The starting design is a 67-residue minibinder modelled with two helices lying against its target, ATP synthase subunit delta from a Marinimicrobia bacterium.

Target sequence: MQSNYKYAKTLFDLSKQTNSVNKIKNELKAVAYLYNKVSAFRLVLITKRINAENKSNIICNALNKFEPLIVEFVLILIKNNQTNNLLDIIMRFNNMCSADSNMNKISVTTASKLNDSQLDNIANIIYSKIGFKPEIDQFTDSELIGGIKLRIGNKIFDNSVSYQINQLKKTLHNM

Starting design: MSLDFKTPEEYLRYLLDLADYLQEQAIPALREDNPDDPEENEEFAAILQRSQERFQREAYPAIEEES

Predicted complex (target, then binder):
């Protein structure tokens, strides 16, 4: 079972819910730096020679300038004896951040160039449906036999995304 | 209540102070939680002290090179 994925996913989802993904990502860089460079940090997190209550008090006070979500996350790892997995969890969080950034990029390919009004309509429809402000890259392909080719990120998306793409095609045809 | 610093030097100084704090708390915690193992407590304390000195030596040149 990939408990590391589960911890990273939980942290990522909470970060998105609070609109703090980038801030959490940057502060996790500091946590990883401390883990790699500061032996006292690793010791407090990993040793069996310090009880969990003392570990928690030390970490809470040491990280008092960090986002509360990060402090609580580290405290949970201490209580669950998962602190040896901290770097792997941070790596998985970073991968989730990278995949999410790619989902905010949308490539729109059409047979002929769209005007600014058409692009704005596409951006607004996508924003209203998926909750992210898209960065749209427009492309033309004269060999496209009509319609629209839409690429969102690097992966095929679920049915709700497919439905939204079909609605965009209908919008463009009704122009 | 955030890690917003004006310069990379201020940020690294904060991390150095945080590392000192962690050492200052970890050593008494080792002694408190392991009263019957004084020799091992002091061995860990010495390791932490040497490690902190190395961290300080590595951090100060990096600060100077970033300016």
């Amino acid at each position: 079972m990939q408990s590391n994925y589960k911890y990273a996913k939980t942290l990522f989802d909470l970060s998105k819910q609070t609109n703090s993904v980038n801030k959490i990502k940057n502060e996790l860089k500091a946590v990883a730096y401390l883990y790699n460079k500061v032996s006292a940090f690793r010791l407090v997190l990993i040793t069996k020679r310090i009880n969990a209550e003392n570990k928690s008090n030390i970490i809470c006070n040491a990280l008092n300038k960090f986002e509360p979500l990060i402090v609580e996350f580290v405290l949970i790892l201490i209580k669950n004896n998962q602190t040896n997995n901290l770097l792997d969890i941070i790596m998985r969080f970073n991968n989730m951040c990278s995949a999410d950034s790619n989902m905010n990029k949308i490539s729109v390919t059409t047979a002929s160039k769209l005007n600014d009004s058409q692009l704005d309509n596409i951006a607004n429809i996508i924003y209203s449906k998926i909750g992210f402000k898209p960065e749209i890259d427009q492309f033309t392909d004269s060999e496209l036999i009509g319609g629209i080719k839409l690429r969102i990120g690097n992966k095929i998306f679920d049915n709700s995304v497919s439905y939204q793409i079909n609605q965009l095609k209908k919008t463009l045809h009704n122009m | 209540m955030s890690l917003d610093f004006k310069t990379p030097e201020e940020y690294l100084r904060y991390l150095l102070d945080l590392a000192d704090y962690l050492q200052e708390q970890a050593i008494p915690a080792l002694r408190e939680d392991n009263p019957d193992d004084p020799e091992e407590n002091e061995e860990f304390a010495a390791i932490l002290q040497r490690s902190q000195e190395r961290f300080q030596r590595e951090a100060y040149p990096a600060i100077e090179e970033e300016s």

The binder's L15, L18, L22, L30, F44, L48 and F55 cover a largely hydrophobic surface that includes target Y33, L34, V38, F41, L43 and I50. Polar residues around the loop between these helices meet target R49 and N51, while the N-terminus lies by target K65. All structures and outcomes here are computational estimates, and none has been measured.

## Mutant 1

Q: Is predicted binding better after L22N+A26K+F55K, or not?

A: Not. It is far worse, and the model cannot place the binder reliably. L22 sat against target F41 and A62, F55 against target Y33, K37 and V38, and A26 near target L43. Polar replacements probably suit these greasy surroundings poorly.

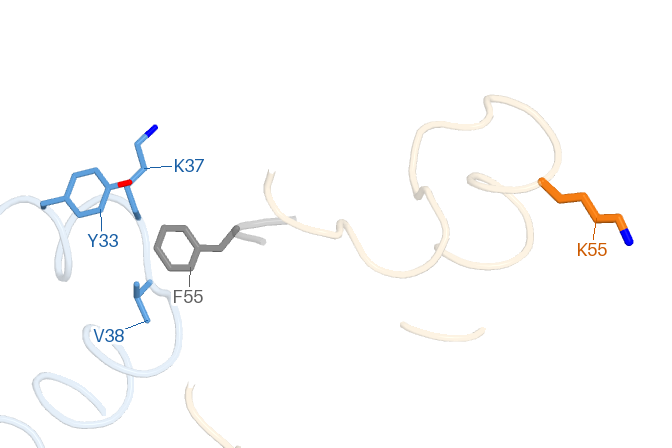
F55K, overlaid on the earlier pose, beside target Y33, K37 and V38, with the old side chain gray, the new orange and the target blue. Dashes in these pictures mark polar contacts in a single prediction; the description keeps to bonds found in a majority of the models.

## Mutant 2

Q: Is predicted binding stronger or weaker with L15T+E40Q+N41D?

A: Much weaker, with no dependable pose. Threonine offers less hydrophobic surface to target Y33 and L34. Glutamine cannot keep E40's salt bridge to target R49, which N41 also hydrogen-bonds. Any of the three could be responsible.

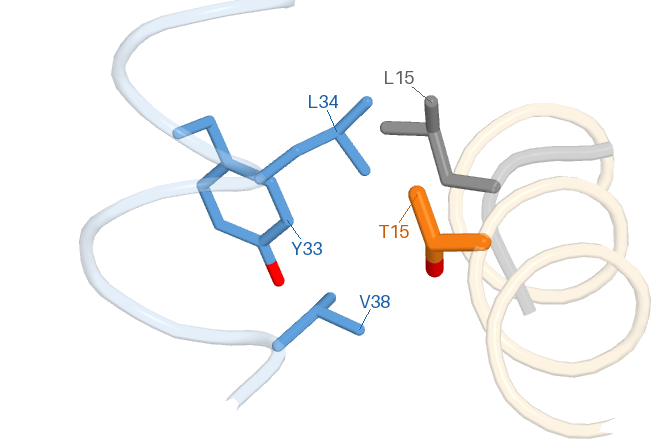
L15T beside target Y33, L34 and V38.

## Mutant 3

Q: Is Y11A+A29L+D37E predicted to be a poorer binder than the current lead, still the starting design?

A: Yes, far poorer. Position 29 shifts from target I50 to N54 and I58, position 11 loses its faint touch on target A30, and E37 keeps the salt bridge to target R49. Contacts change elsewhere too, with A19 leaving target V38, so the bulkier leucine may be nudging the helix.

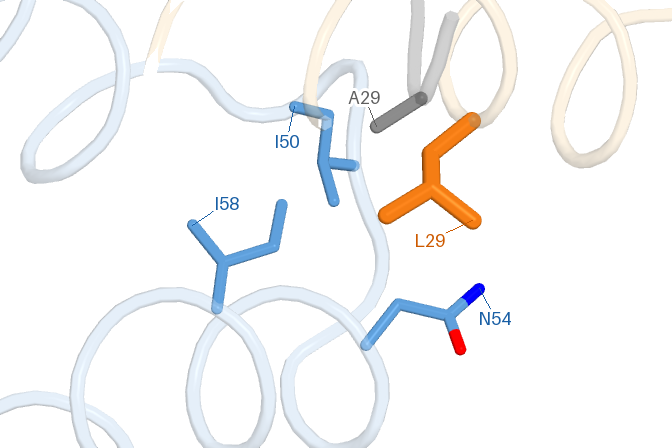
A29L beside target I50, N54 and I58.

## Mutant 4

Q: Does M1G+E43R improve predicted binding?

A: Yes, and this becomes the current lead. M1 only grazed target N64, K65 and F66, whereas the backbone of G1 hydrogen-bonds to target K23, perhaps helped by glycine's flexibility. Position 43 makes no lasting contact either way, and E40 loses its salt bridge to target R49. Neither mutation can take sole credit.

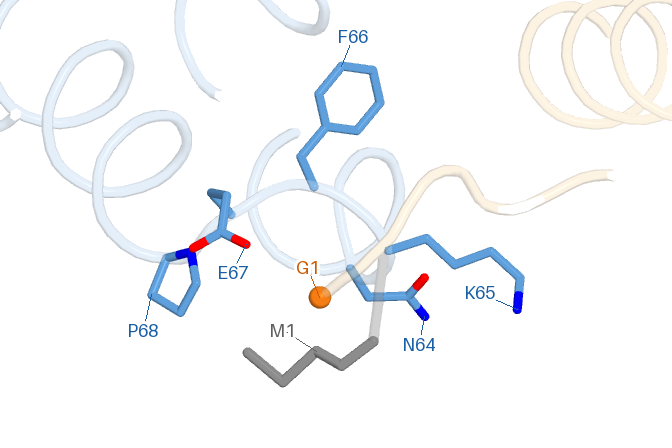
M1G beside target N64, K65, F66 and E67.

## Mutant 5

Q: Should we expect stronger or weaker binding from S2G+Q52N+A62R?

A: Far weaker, and the pose is uncertain. S2 bonded to target K65 through its backbone, which glycine could also do, and binder Q52 and A62 had no stable contacts. The interface does not explain this loss.

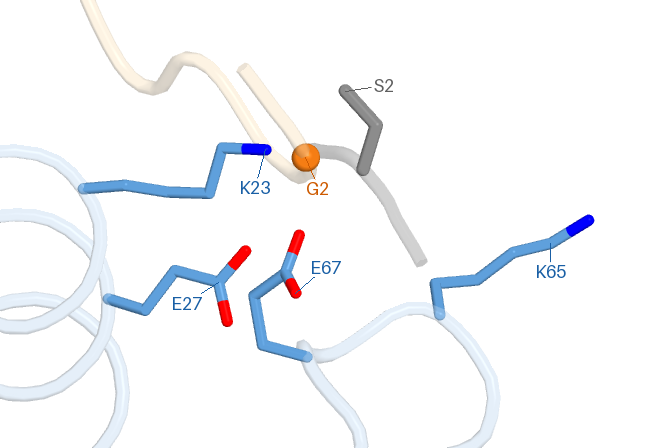
S2G beside target K23, E27, K65 and E67.

## Mutant 6

Q: Does S2G+S51G+A62R bind more poorly than the current lead in the model?

A: No, about equally, so the lead stands. G2 keeps the backbone bond to target K65, R62 stays off the interface, and S51's hydrogen bond to target S39 appears dispensable. Since S2G and A62R are tolerated here, suspicion for the previous loss falls on Q52N.

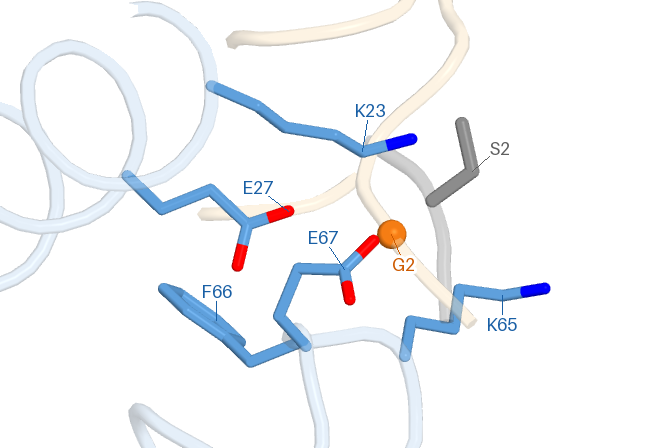
S2G beside target K23, E27, K65 and F66.

## Mutant 7

Q: Is predicted binding better after Y14E+A19G+Q23E?

A: No, it is much worse, with no settled pose. Y14's ring rested against target K65, A19 met target V38, and Q23 skimmed target A40. Losing the ring and putting glycine in a helix are both plausible costs.

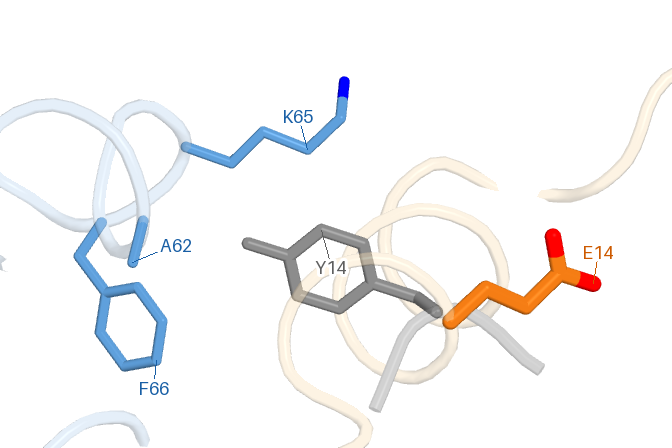
Y14E, overlaid on the earlier pose, beside target A62, K65 and F66.

## Mutant 8

Q: Which word fits the predicted binding of L18W+A29F+N34D, stronger or weaker?

A: Weaker, by a wide margin, and the binder's placement is unreliable. L18 fitted against target L34 and A62, and A29 against target I50, so large rings may crowd both sites. N34D also adds charge where asparagine hydrogen-bonded to the backbone of target R49.

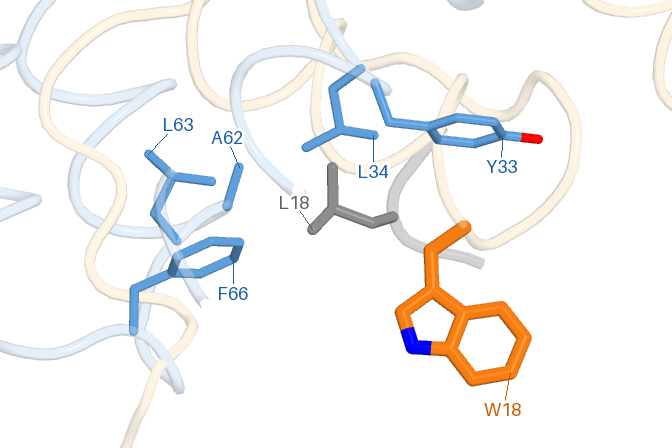
L18W, overlaid on the earlier pose, beside target L34, A62 and F66.

## Mutant 9

Q: Is L3M+Y11F+A29I expected to be a poorer binder than the current lead?

A: Yes, far poorer, without a trustworthy pose. The changes to L3, against target E27, K65 and F66, and to Y11, near target A30, are conservative. A29 has again grown, which suggests little room beside target I50, though it never changes alone.

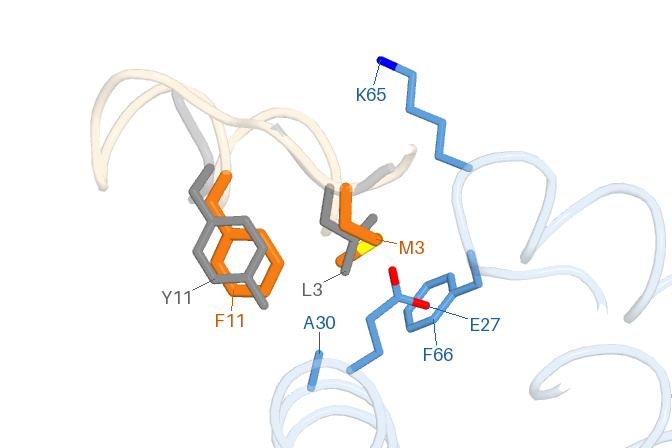
L3M and Y11F beside target E27, A30, K65 and F66.

## Mutant 10

Q: Does Y14F+Y21I+N41E make predicted binding better, or not?

A: Not. It is far worse, and no clear pose emerges. Phenylalanine retains the ring that met target K65, but isoleucine removes the one lying across target N61 and A62, a likelier cost. N41 only brushes target R49 in the current lead.

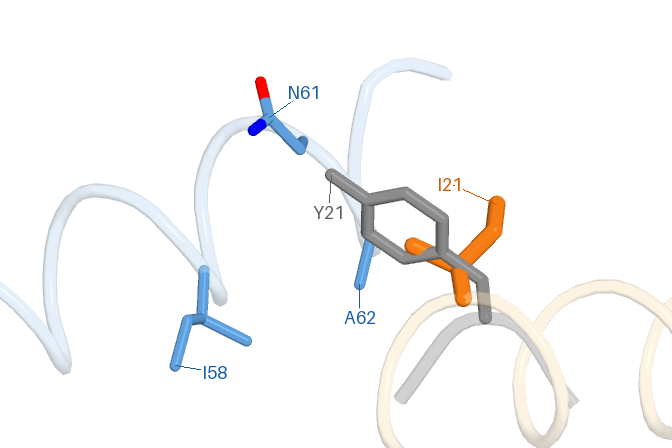
Y21I beside target I58, N61 and A62.

## Mutant 11

Q: Is modelled binding stronger or weaker with L15G+L22H+L48N?

A: Far weaker, with the pose in doubt. L15 covered target Y33, L22 covered target A40, F41 and A62, and L48 covered target S39, A40 and L43. Replacing all three leucines probably strips away much of the hydrophobic interface.

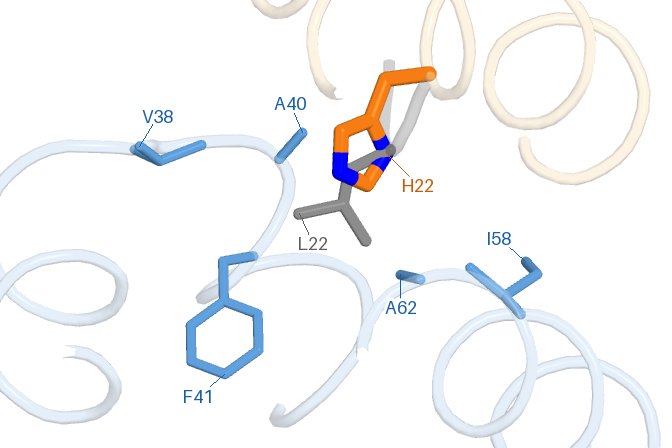
L22H, overlaid on the earlier pose, beside target A40, F41 and A62.

## Mutant 12

Q: Is S2G+A59Q a poorer binder than the current lead, by prediction?

A: No, it is roughly equivalent and is not carried forward. Position 59, previously without a stable contact, gains a hydrogen bond to target Y33, while position 2 loses its backbone bond to target K65. These changes may cancel, or both may matter little.

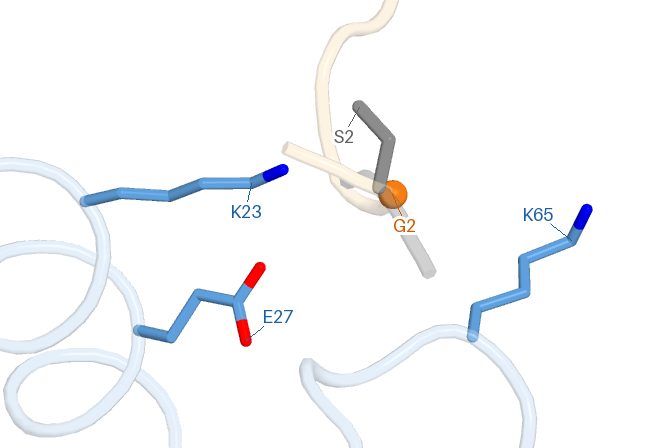
S2G beside target K23, E27 and K65.

## Mutant 13

Q: Is predicted binding better after G1A+L18A+Y21H?

A: No, far worse. A1 lacks the bond to target K23, and S2 loses its bond to target K65. A18 leaves target L34 and hardly reaches target A62, while H21 only skims target N61 and A62. The smaller side chains probably leave this patch underfilled.

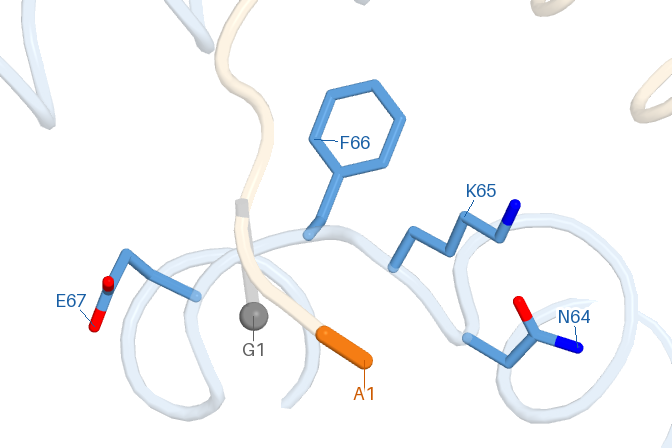
G1A beside target N64, K65, F66 and E67.

## Mutant 14

Q: Does the model make binding stronger or weaker with Y14F+Q23K+E53R?

A: Stronger, and this becomes the current lead. F14 keeps its contact with target K65 and adds target F66, a neighbor that may suit a ring without a hydroxyl. Binder K23 still just grazes target A40, and position 53 stays clear. Y14F is not isolated, but its presence here suggests that Y21I or N41E hurt mutant 10.

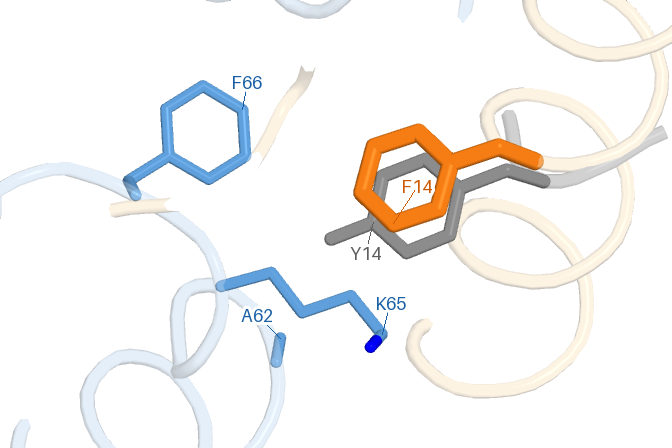
Y14F beside target A62, K65 and F66.

## Mutant 15

Q: Is Y11R+A26L predicted to bind more poorly than the current lead?

A: Yes, much more poorly. L26 presses against target A40, L43, V44 and I50, where alanine made little contact, but L22 loses target A40 and D33 loses some contact with target N51. Leucine may act as a wedge. R11, like the tyrosine, only brushes target A30, yet could share the blame.

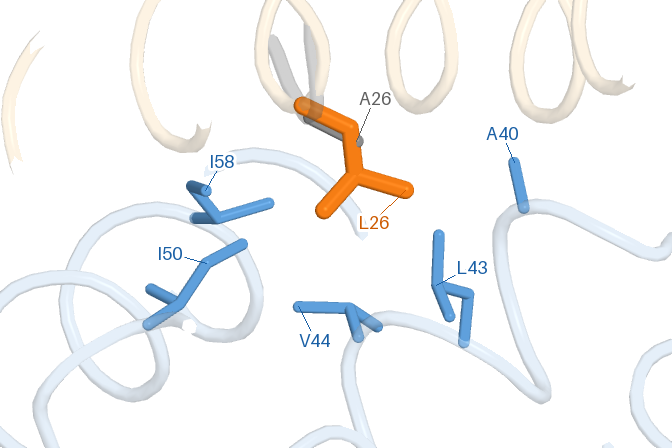
A26L beside target A40, L43, V44 and I50.

## Mutant 16

Q: Is predicted binding better after S2G+E65A+E66A, or not?

A: Not. It is worse. G2 retains the backbone bond to target K65, and binder positions 65 and 66 have no lasting contact before or after. S2G has been tolerated before, so the lost glutamates are suspect, although the contacts do not show why.

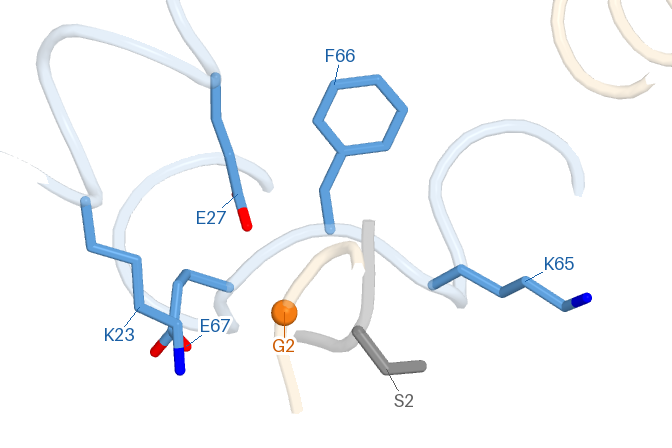
S2G beside target K23, E27, K65 and F66.

## Mutant 17

Q: Is expected binding stronger or weaker with L12F+L30M?

A: Weaker. F12 gains a contact with target Y33, but M30 loses leucine's contact with target L43, keeping R49 and I50. F44 also slips from target R49 and L48 from target S39. Leucine may fit this corner better than flexible methionine.

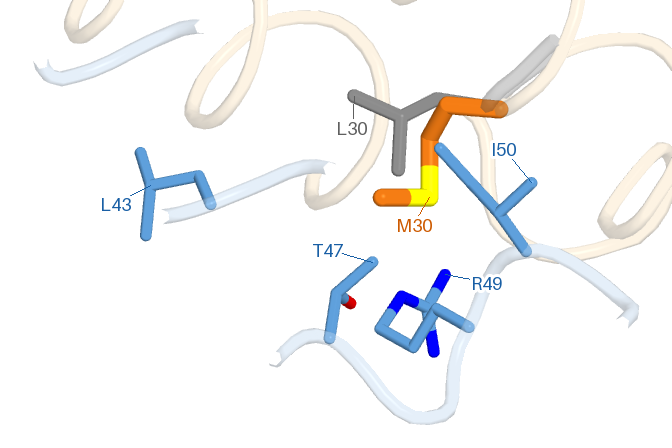
L30M beside target L43, R49 and I50.

## What the predictions favor

The best design is mutant 14, which carries M1G+Y14F+Q23K+E43R+E53R. It has a confidently modelled interface and is predicted to bind far better than the start.

Final design: GSLDFKTPEEYLRFLLDLADYLKEQAIPALREDNPDDPEENERFAAILQRSQRRFQREAYPAIEEES

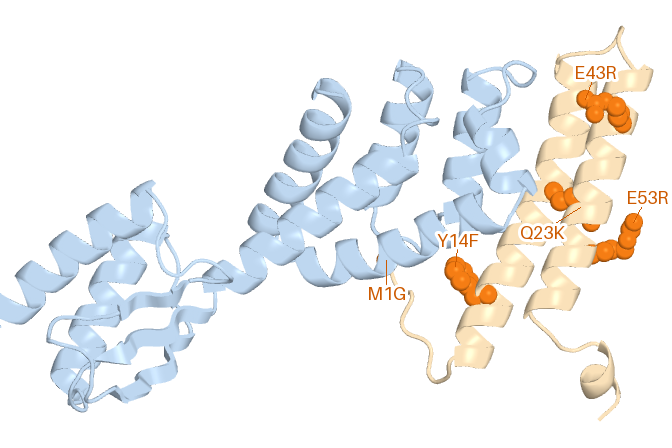
The final complex, with the target pale blue, the binder pale orange and the side chains that differ from the start as orange spheres.

Because mutations come in groups, each position's preference is an inference. The predictions favor a hydrophobic face, with leucines at binder positions 15, 18, 22, 30 and 48 covering target Y33, L34, F41, L43 and I50. Aromatic rings flank it: F14 by target K65 and F66, Y21 by target N61 and A62, and F55 by target Y33 and V38.

Polar contacts belong at the edges. The best design keeps D33 bonded to target N51 and N54, N34 and D37 at target R49, and a glycine-tipped N-terminus whose backbone meets target K23 and K65.

The predictions argue against enlarging A26 or A29, shrinking the central leucines or making them polar, and removing the rings. Y11 and Q52 also merit caution despite their scant contact. An added contact is no guarantee of better predicted binding, particularly when neighboring residues lose theirs.